# Designing a nanobody against a bacteriophage Gp15 family protein

The surface this nanobody covers combines an exposed loop with neighbouring helices, where hydrophobic side chains lie among acidic ones. It belongs to a bacteriophage Gp15 family protein from Eubacteriales Family XIII. Incertae Sedis.

Target sequence: MIALPKIVTIDGVDHPINTDFRAALRFEELLIEDEPPWDKILELYYPSGVPYDLEKALDNIIWFYRCGEDEKKGGAGSNVRACDLNYDFRYIYAAFLEQYRIDLYEDDLHWWKFKALFDGLSDSCEICKIMRYRTADLKGMDKNEKTFYRKMKKQYALPTLKSEKQKEREDKISQILLGGGDLAGAVKRGDLEL

Starting nanobody: QVQLVETGGGLVQAGGSLRLSCVASGGTSSFYSMGWFRQAPGKERDFVAGIPSVRGTTYYQDSVKGRFTISRDNAKNTVYLQMNSLKPEDTAVYYCKAERLGRSLTERVSDVWGRGTLVTVSS

Modelled complex:
Amino acid sequence: MIALPKIVTIDGVDHPINTDFRAALRFEELLIEDEPPWDKILELYYPSGVPYDLEKALDNIIWFYRCGEDEKKGGAGSNVRACDLNYDFRYIYAAFLEQYRIDLYEDDLHWWKFKALFDGLSDSCEICKIMRYRTADLKGMDKNEKTFYRKMKKQYALPTLKSEKQKEREDKISQILLGGGDLAGAVKRGDLEL
Amino acid sequence: QVQLVETGGGLVQAGGSLRLSCVASGGTSSFYSMGWFRQAPGKERDFVAGIPSVRGTTYYQDSVKGRFTISRDNAKNTVYLQMNSLKPEDTAVYYCKAERLGRSLTERVSDVWGRGTLVTVSS
């Protein structure tokens, strides 16, 4: 049984963290917003007080967001974004209410539970259909299937990133969140700032 | 460039007291947290005490809890470590560290270390 963490331990001190799934939705919004998001992210996840060690505090937020380091993302990943938790929220809300009787506007829900339940949604629910439309590979489909899927991809498209700056930012966010990089940006403990 | 300078180290008998000071200079006015670390000969640098810049409490390693007190004077950009009931095991070079949040998405935290001040506790 996977434990649902409610604290993180930094330098021998336990710090409560905000475990509600809404924090993860806000976290994703903050990463997309302007720079720097780190003070708002720290206050979001540590409402009882930001830990002394800021680097470890942020590392634990990312660990918590990823539902633990043992689950390496990116190996089963699609290069096509299947959903956006904020943009698609109305579909996600309806699915959780219908399948689980969980009212995401009213109920508290631990982020790790939210992710497990989201991954367990029935293939027949509307959000799962939308995700299939967005990610479908048109290769190998007949003419009628291609026409249908092109129509659905257009109808349910996520907002397009128009600027090169916005695309670059999204790449950086992906690397930070998926463990593939902070090769260029992290300031290591012990580095002298001269 | 921010510089941290530790003072107050020296030789003291077991059971004695010292007060370390760490002064931040070079134009910074907003560090998010500051702390003290120590390094005994042949050992790695170890956390001693920390004081967050945002709301929260001071933190201490178990071995110094009750004997050491960290405090700060923001008007002077200075952090203090009051060390009481010193033991020979407290002998080390004590370093001050300051952390602040980075200014971009890819720079999360930056930190600065002082040069250290030697504390020797004789039995």

Residues are numbered sequentially along each chain, not by an antibody scheme. Each candidate is made from the best design so far, the incumbent, and compared with it. All structures and binding outcomes here come from computation, not experiment.

## 1. Position 50

What does isoleucine in place of Gly50 do in the binder's CDR2?

Result: The mutation is predicted to be severely damaging and is dropped. Gly50 only grazes target Tyr52, and with isoleucine the binder cannot be placed reliably. Glycine has no side chain, so this spot may lack room for a large one.

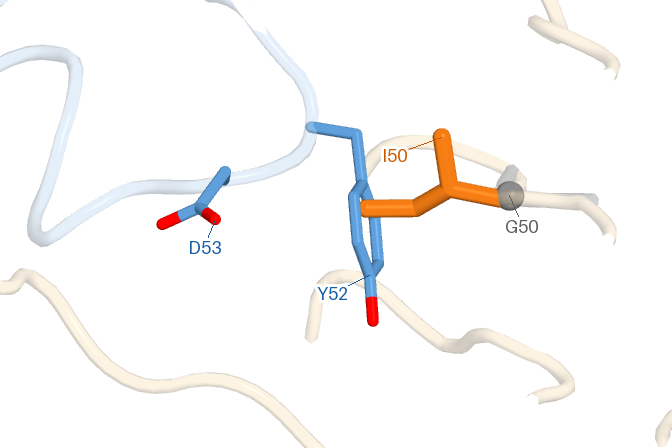
Isoleucine in place of binder Gly50, overlaid on the earlier pose near target Tyr52 and Asp53, with the old residue gray, the new orange and the target's blue. Dashes in these pictures mark polar contacts in a single prediction; the description keeps to bonds found in a majority of the models.

## 2. Positions 103 and 107

How does the binder fare with leucine in place of Arg103 and tyrosine in place of Glu107, both in CDR3?

Result: By the model, it is far less likely to bind, so the incumbent stays. Arg103 brushes target Glu35 and Pro36, while Glu107 has no steady partner. With both charges exchanged for greasier groups, no convincing complex emerges, though neither mutation can be blamed alone.

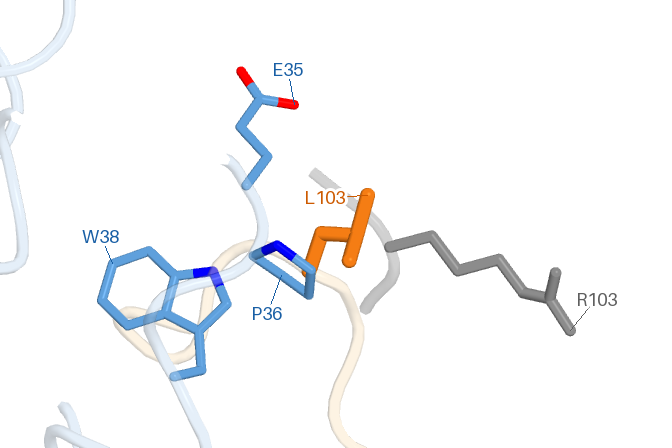
Leucine in place of binder Arg103, overlaid on the earlier pose near target Glu35, Pro36 and Trp38.

## 3. Position 35

What follows from methionine in place of Gly35 in the binder's CDR1?

Result: The modelled interaction gets much weaker, and glycine remains. Gly35 makes no consistent target contact, yet the candidate has no dependable binding position. Lost contacts cannot explain this; methionine may crowd its surroundings.

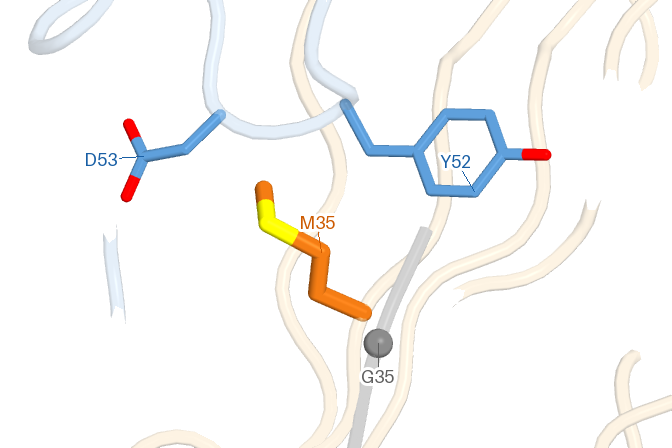
Methionine in place of binder Gly35, with target Tyr52 and Asp53.

## 4. Position 103

What about phenylalanine in place of binder Arg103, on its own?

Result: This candidate is predicted to be far less likely to bind and is set aside. Arginine's light touch on target Glu35 and Pro36 gives way to an uncertain placement of the whole binder. A bulky hydrophobic group may suit this acidic edge less than a polar one.

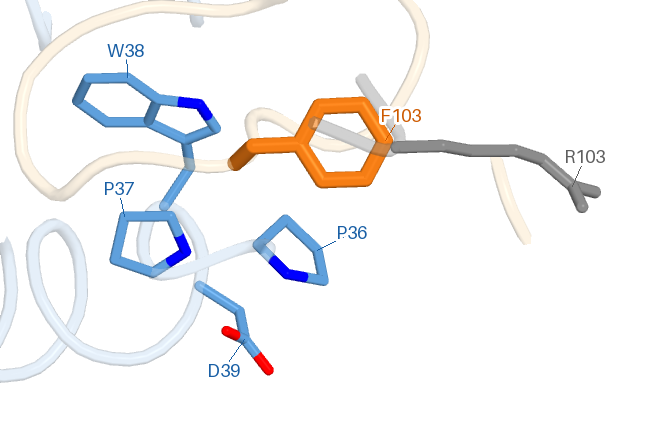
Phenylalanine in place of binder Arg103, overlaid on the earlier pose near target Pro36, Pro37, Trp38 and Asp39.

## 5. Position 51

How does serine in place of Ile51, in CDR2, affect the binder?

Result: The mutation is predicted to be advantageous, and the candidate becomes the incumbent. Both residues merely skim target Tyr52. Elsewhere, binder Tyr32 gains packing on target Val50 and binder Phe47 on target Asp11, while binder Tyr59 trades target Tyr52 for Pro51. The benefit therefore seems indirect, perhaps because a smaller side chain lets its neighbours resettle.

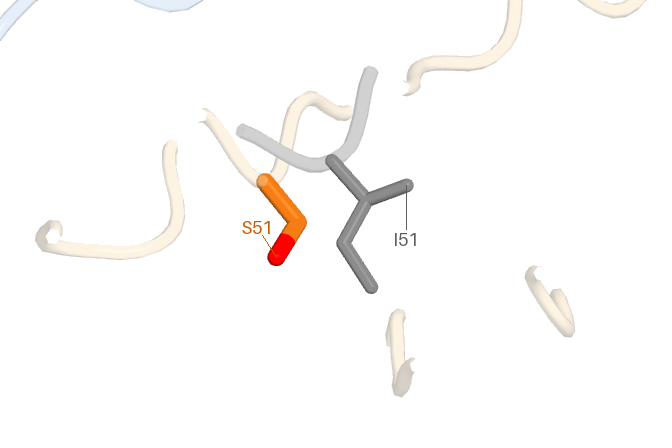
Serine in place of binder Ile51, with no target residue near enough to draw.

## 6. Positions 101 and 105

What happens in the binder's CDR3 with aspartate in place of Leu101 and phenylalanine in place of Leu105?

Result: The pair is highly damaging in the prediction and is discarded. Leu101 rests against target Trp38, Asp39, Leu42 and Leu54, and binder Leu105 against target Pro36, Arg169, Ile173 and Ile176. The candidate yields no trustworthy complex. Aspartate would bring charge into a largely hydrophobic patch beside another acid, and phenylalanine may be too bulky, but their effects cannot be separated.

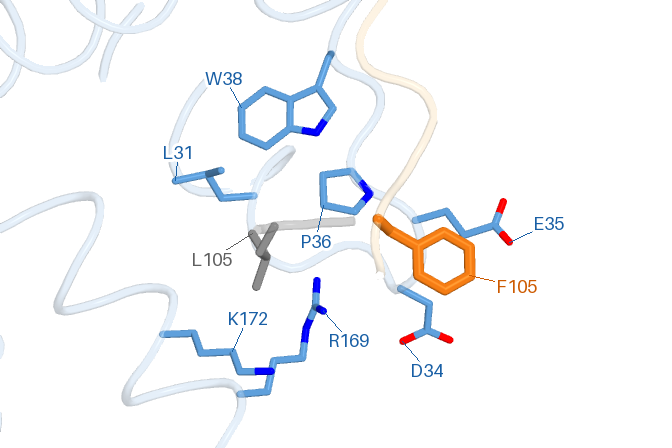
Phenylalanine in place of binder Leu105, overlaid on the earlier pose near target Leu31, Pro36, Trp38, Arg169 and Lys172.

## 7. Position 50

How does the binder respond to arginine in place of Gly50?

Result: Predicted binding falls sharply, leaving the incumbent unchanged. Where glycine lightly meets target Tyr52, arginine leaves the binder without a reliable position. Since hydrophobic and charged replacements fare alike, size is the likelier problem.

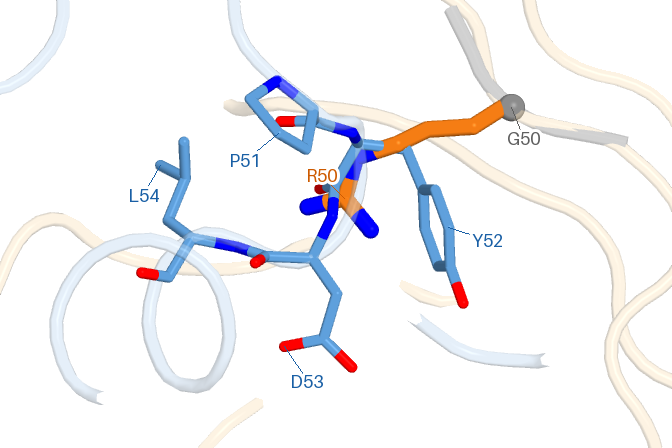
Arginine in place of binder Gly50, overlaid on the earlier pose near target Pro51, Tyr52, Asp53 and Leu54.

## 8. Position 59

What is the effect of lysine in place of Tyr59 in the binder's CDR2?

Result: The modelled interaction gets weaker, so tyrosine stays. It packs against target Val13, His15 and Pro51 and hydrogen-bonds to His15 and the Gly49 backbone. Lysine instead forms a salt bridge with target Asp11. Binder Leu105 gains target Lys172, but the losses include binder Phe47's packing on Asp11 and binder Ser33's bond to the target Tyr52 backbone. A charge pair apparently cannot replace the ring's broad fit.

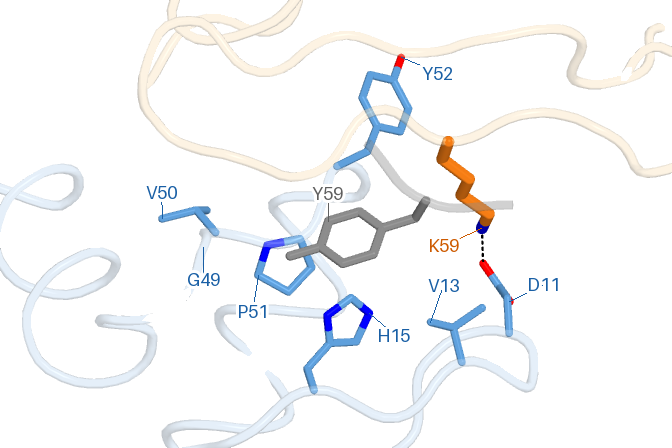
Lysine in place of binder Tyr59, with target Asp11, Val13, His15, Gly49 and Pro51.

## 9. Position 52

What comes of phenylalanine in place of Pro52 in the binder's CDR2?

Result: The model makes binding much less likely, and the mutation is not kept. Proline just reaches target Val50, whereas phenylalanine gives no credible bound arrangement. Its ring may be too large to fit against the target loop.

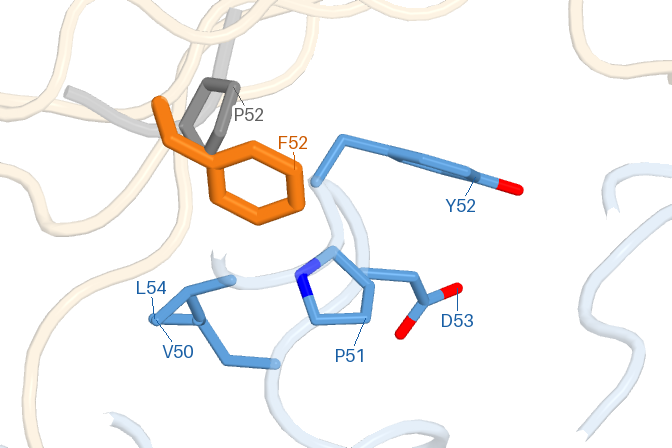
Phenylalanine in place of binder Pro52, overlaid on the earlier pose near target Val50 through Leu54.

## 10. Position 57

Where does valine in place of Thr57, also in CDR2, leave the binder?

Result: The mutation is predicted to be tolerated, with no clear gain, so the incumbent stands. These similarly sized residues both make only glancing contact with target Ser48 and Gly49, suggesting that threonine's hydroxyl matters little. Binder Leu105 picks up target Lys172 without evident benefit.

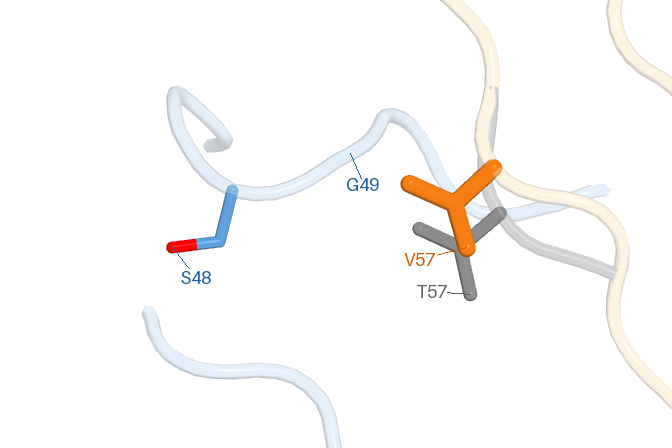
Valine in place of binder Thr57, with target Ser48 and Gly49.

## 11. Position 99

What does glutamine in place of Glu99 do in the binder's CDR3?

Result: The modelled interaction gets stronger, and glutamine joins Ser51 in the incumbent. Glutamate sits close to the like charge of target Asp53. Glutamine keeps the packing on target Leu54 and the hydrogen bond to its backbone, while probably relieving that repulsion. The gain comes despite a lost salt bridge between binder Arg103 and target Glu35.

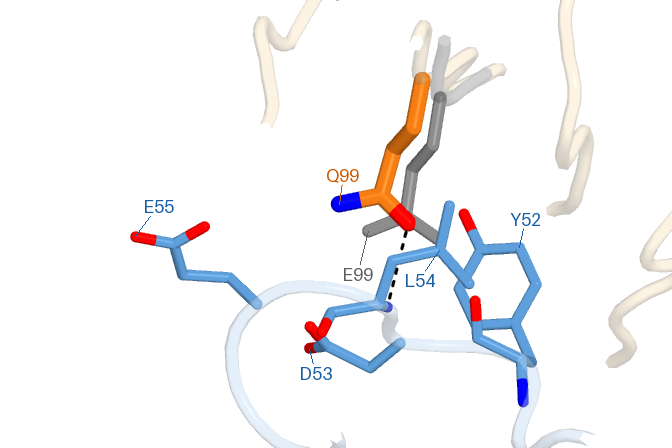
Glutamine in place of binder Glu99, with target Tyr52, Asp53, Leu54 and Glu55.

## 12. Positions 52 and 111

How does the binder fare with valine in place of Pro52 in CDR2 and serine in place of Asp111 in CDR3?

Result: Together they are predicted to be advantageous, and both are carried forward. Valine packs against target Val50 and Tyr52, which proline hardly reaches. The backbones of binder Gly35 and Lys97 now hydrogen-bond to that tyrosine, and binder Gln99 bonds to its backbone, although binder Ser33 loses target Leu54.

Valine may fill a space too small for phenylalanine. Neither residue at binder position 111 has a steady contact, but removing an acid could help against an acidic surface, so the credit stays with the pair.

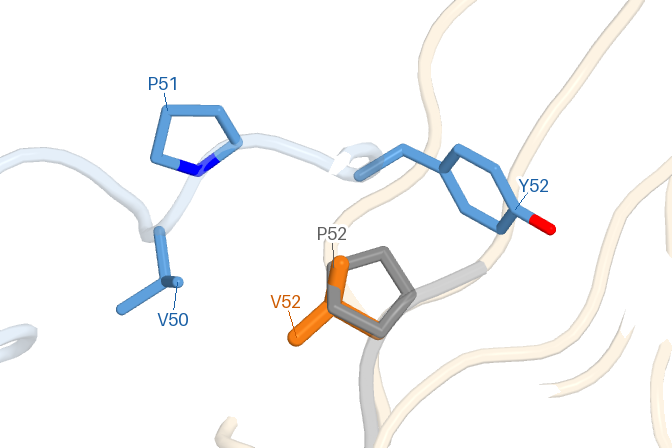
Valine in place of binder Pro52, with target Val50, Pro51 and Tyr52.

## 13. Positions 97 and 103

What follows from glutamate in place of Lys97 and asparagine in place of Arg103 in the binder's CDR3?

Result: By the model, the candidate is about as likely to bind as the incumbent, which is retained. Glu97 hydrogen-bonds to target Tyr52, as the lysine's backbone does, and asparagine preserves the packing on target Glu35. Binder Gln99 loses its bond to the target Leu54 backbone. In this pairing, at least, binder position 103 seems not to need a positive charge.

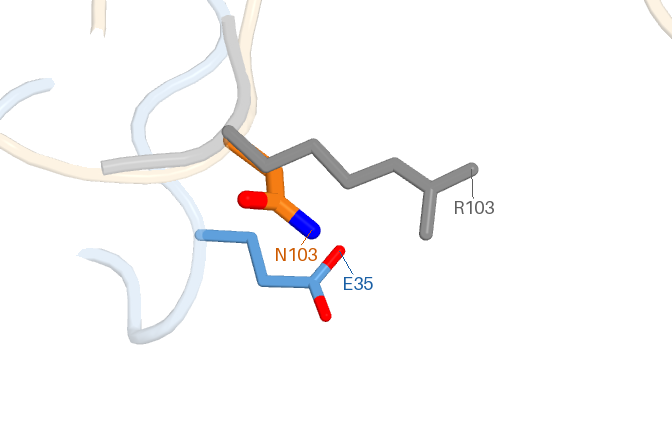
Asparagine in place of binder Arg103, with target Glu35.

## 14. Positions 103 and 109

What happens to the binder with tyrosine in place of Arg103 and lysine in place of Val109 in CDR3?

Result: The modelled interaction gets far weaker, and neither mutation is kept. Arginine's packing on target Glu35 and valine's on target Leu54 and Glu55 vanish, with neither replacement finding a steady partner. The binder shifts and, despite some new contacts, its Leu101 leaves target Leu42 while its Gln99 and Ser104 lose hydrogen bonds to target Tyr52 and Trp38, respectively. The aromatic ring, the new charge beside a hydrophobic patch, or both could be responsible.

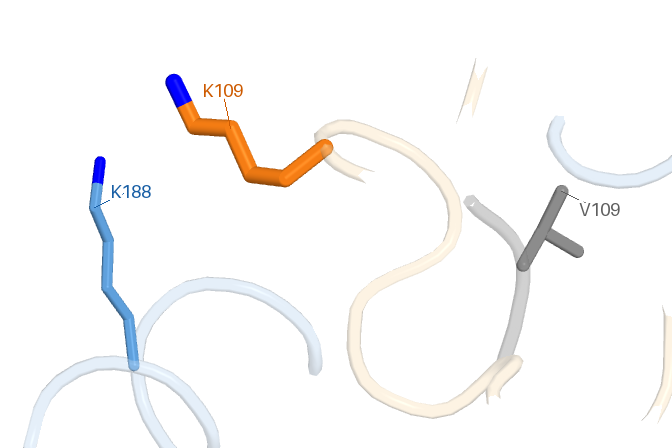
Lysine in place of binder Val109, with target Lys188 and the old binder overlaid on the new pose.

## 15. Position 99

How does the binder respond to arginine in place of Gln99?

Result: The mutation is predicted to be damaging, and glutamine stays. Arginine forms a salt bridge with target Asp53 and adds contact with target Tyr52, but lacks glutamine's hydrogen bond to the target Leu54 backbone. Binder Tyr59 gains packing on Tyr52 yet loses its bond to the target Gly49 backbone. The longer side chain may cost more in fit than it earns in attraction.

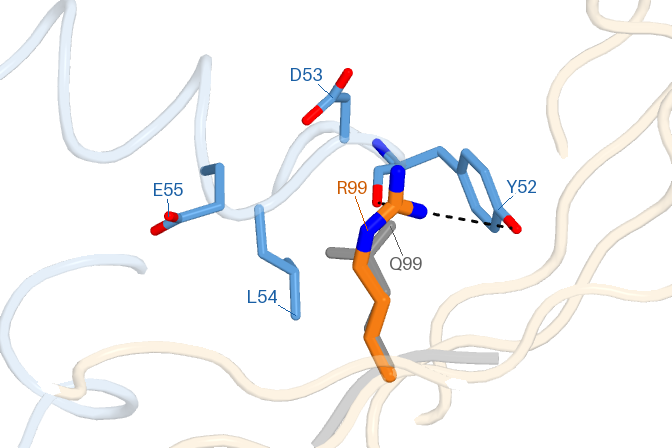
Arginine in place of binder Gln99, with target Tyr52, Asp53, Leu54 and Glu55.

## What this target wants from a binder

Candidate 12 is the best overall, carrying Ser51, Val52, Gln99 and Ser111. By the model it is far more likely to bind than the starting nanobody, though confidence in its interface is only moderate.

Final sequence: QVQLVETGGGLVQAGGSLRLSCVASGGTSSFYSMGWFRQAPGKERDFVAGSVSVRGTTYYQDSVKGRFTISRDNAKNTVYLQMNSLKPEDTAVYYCKAQRLGRSLTERVSSVWGRGTLVTVSS

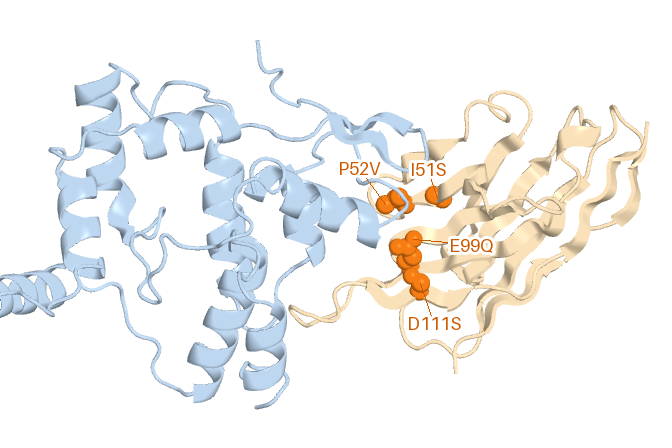
The whole final complex, with the target pale blue, the binder pale orange and side chains that differ from the start as orange spheres.

The predictions favor a binder that leaves room for target Tyr52 and surrounds it, here with binder Ser33, Phe37, Phe47 and Val52 and hydrogen bonds from positions 35, 97 and 99. On the binder, they prefer glycine at 35 and 50, a small serine at 51, compact valine at 52 (tested only alongside Ser111), tyrosine at 59 and a neutral amide at 99.

Against the helices, the favored design keeps hydrophobic Leu101, Leu105 and Val109, while its Arg108, never varied, forms salt bridges with target Glu55 and Asp59. Binder position 103 appears to suit a polar, nonaromatic residue.

The predictions argue against bulk at binder positions 35 and 50, aromatic rings at 52 and 103, and either charge tried at 99. Charges at 101 and 109 are suspect, though seen only in paired mutations. Even on this acidic surface, the model prefers existing packing and backbone hydrogen bonds to a new salt bridge that displaces them.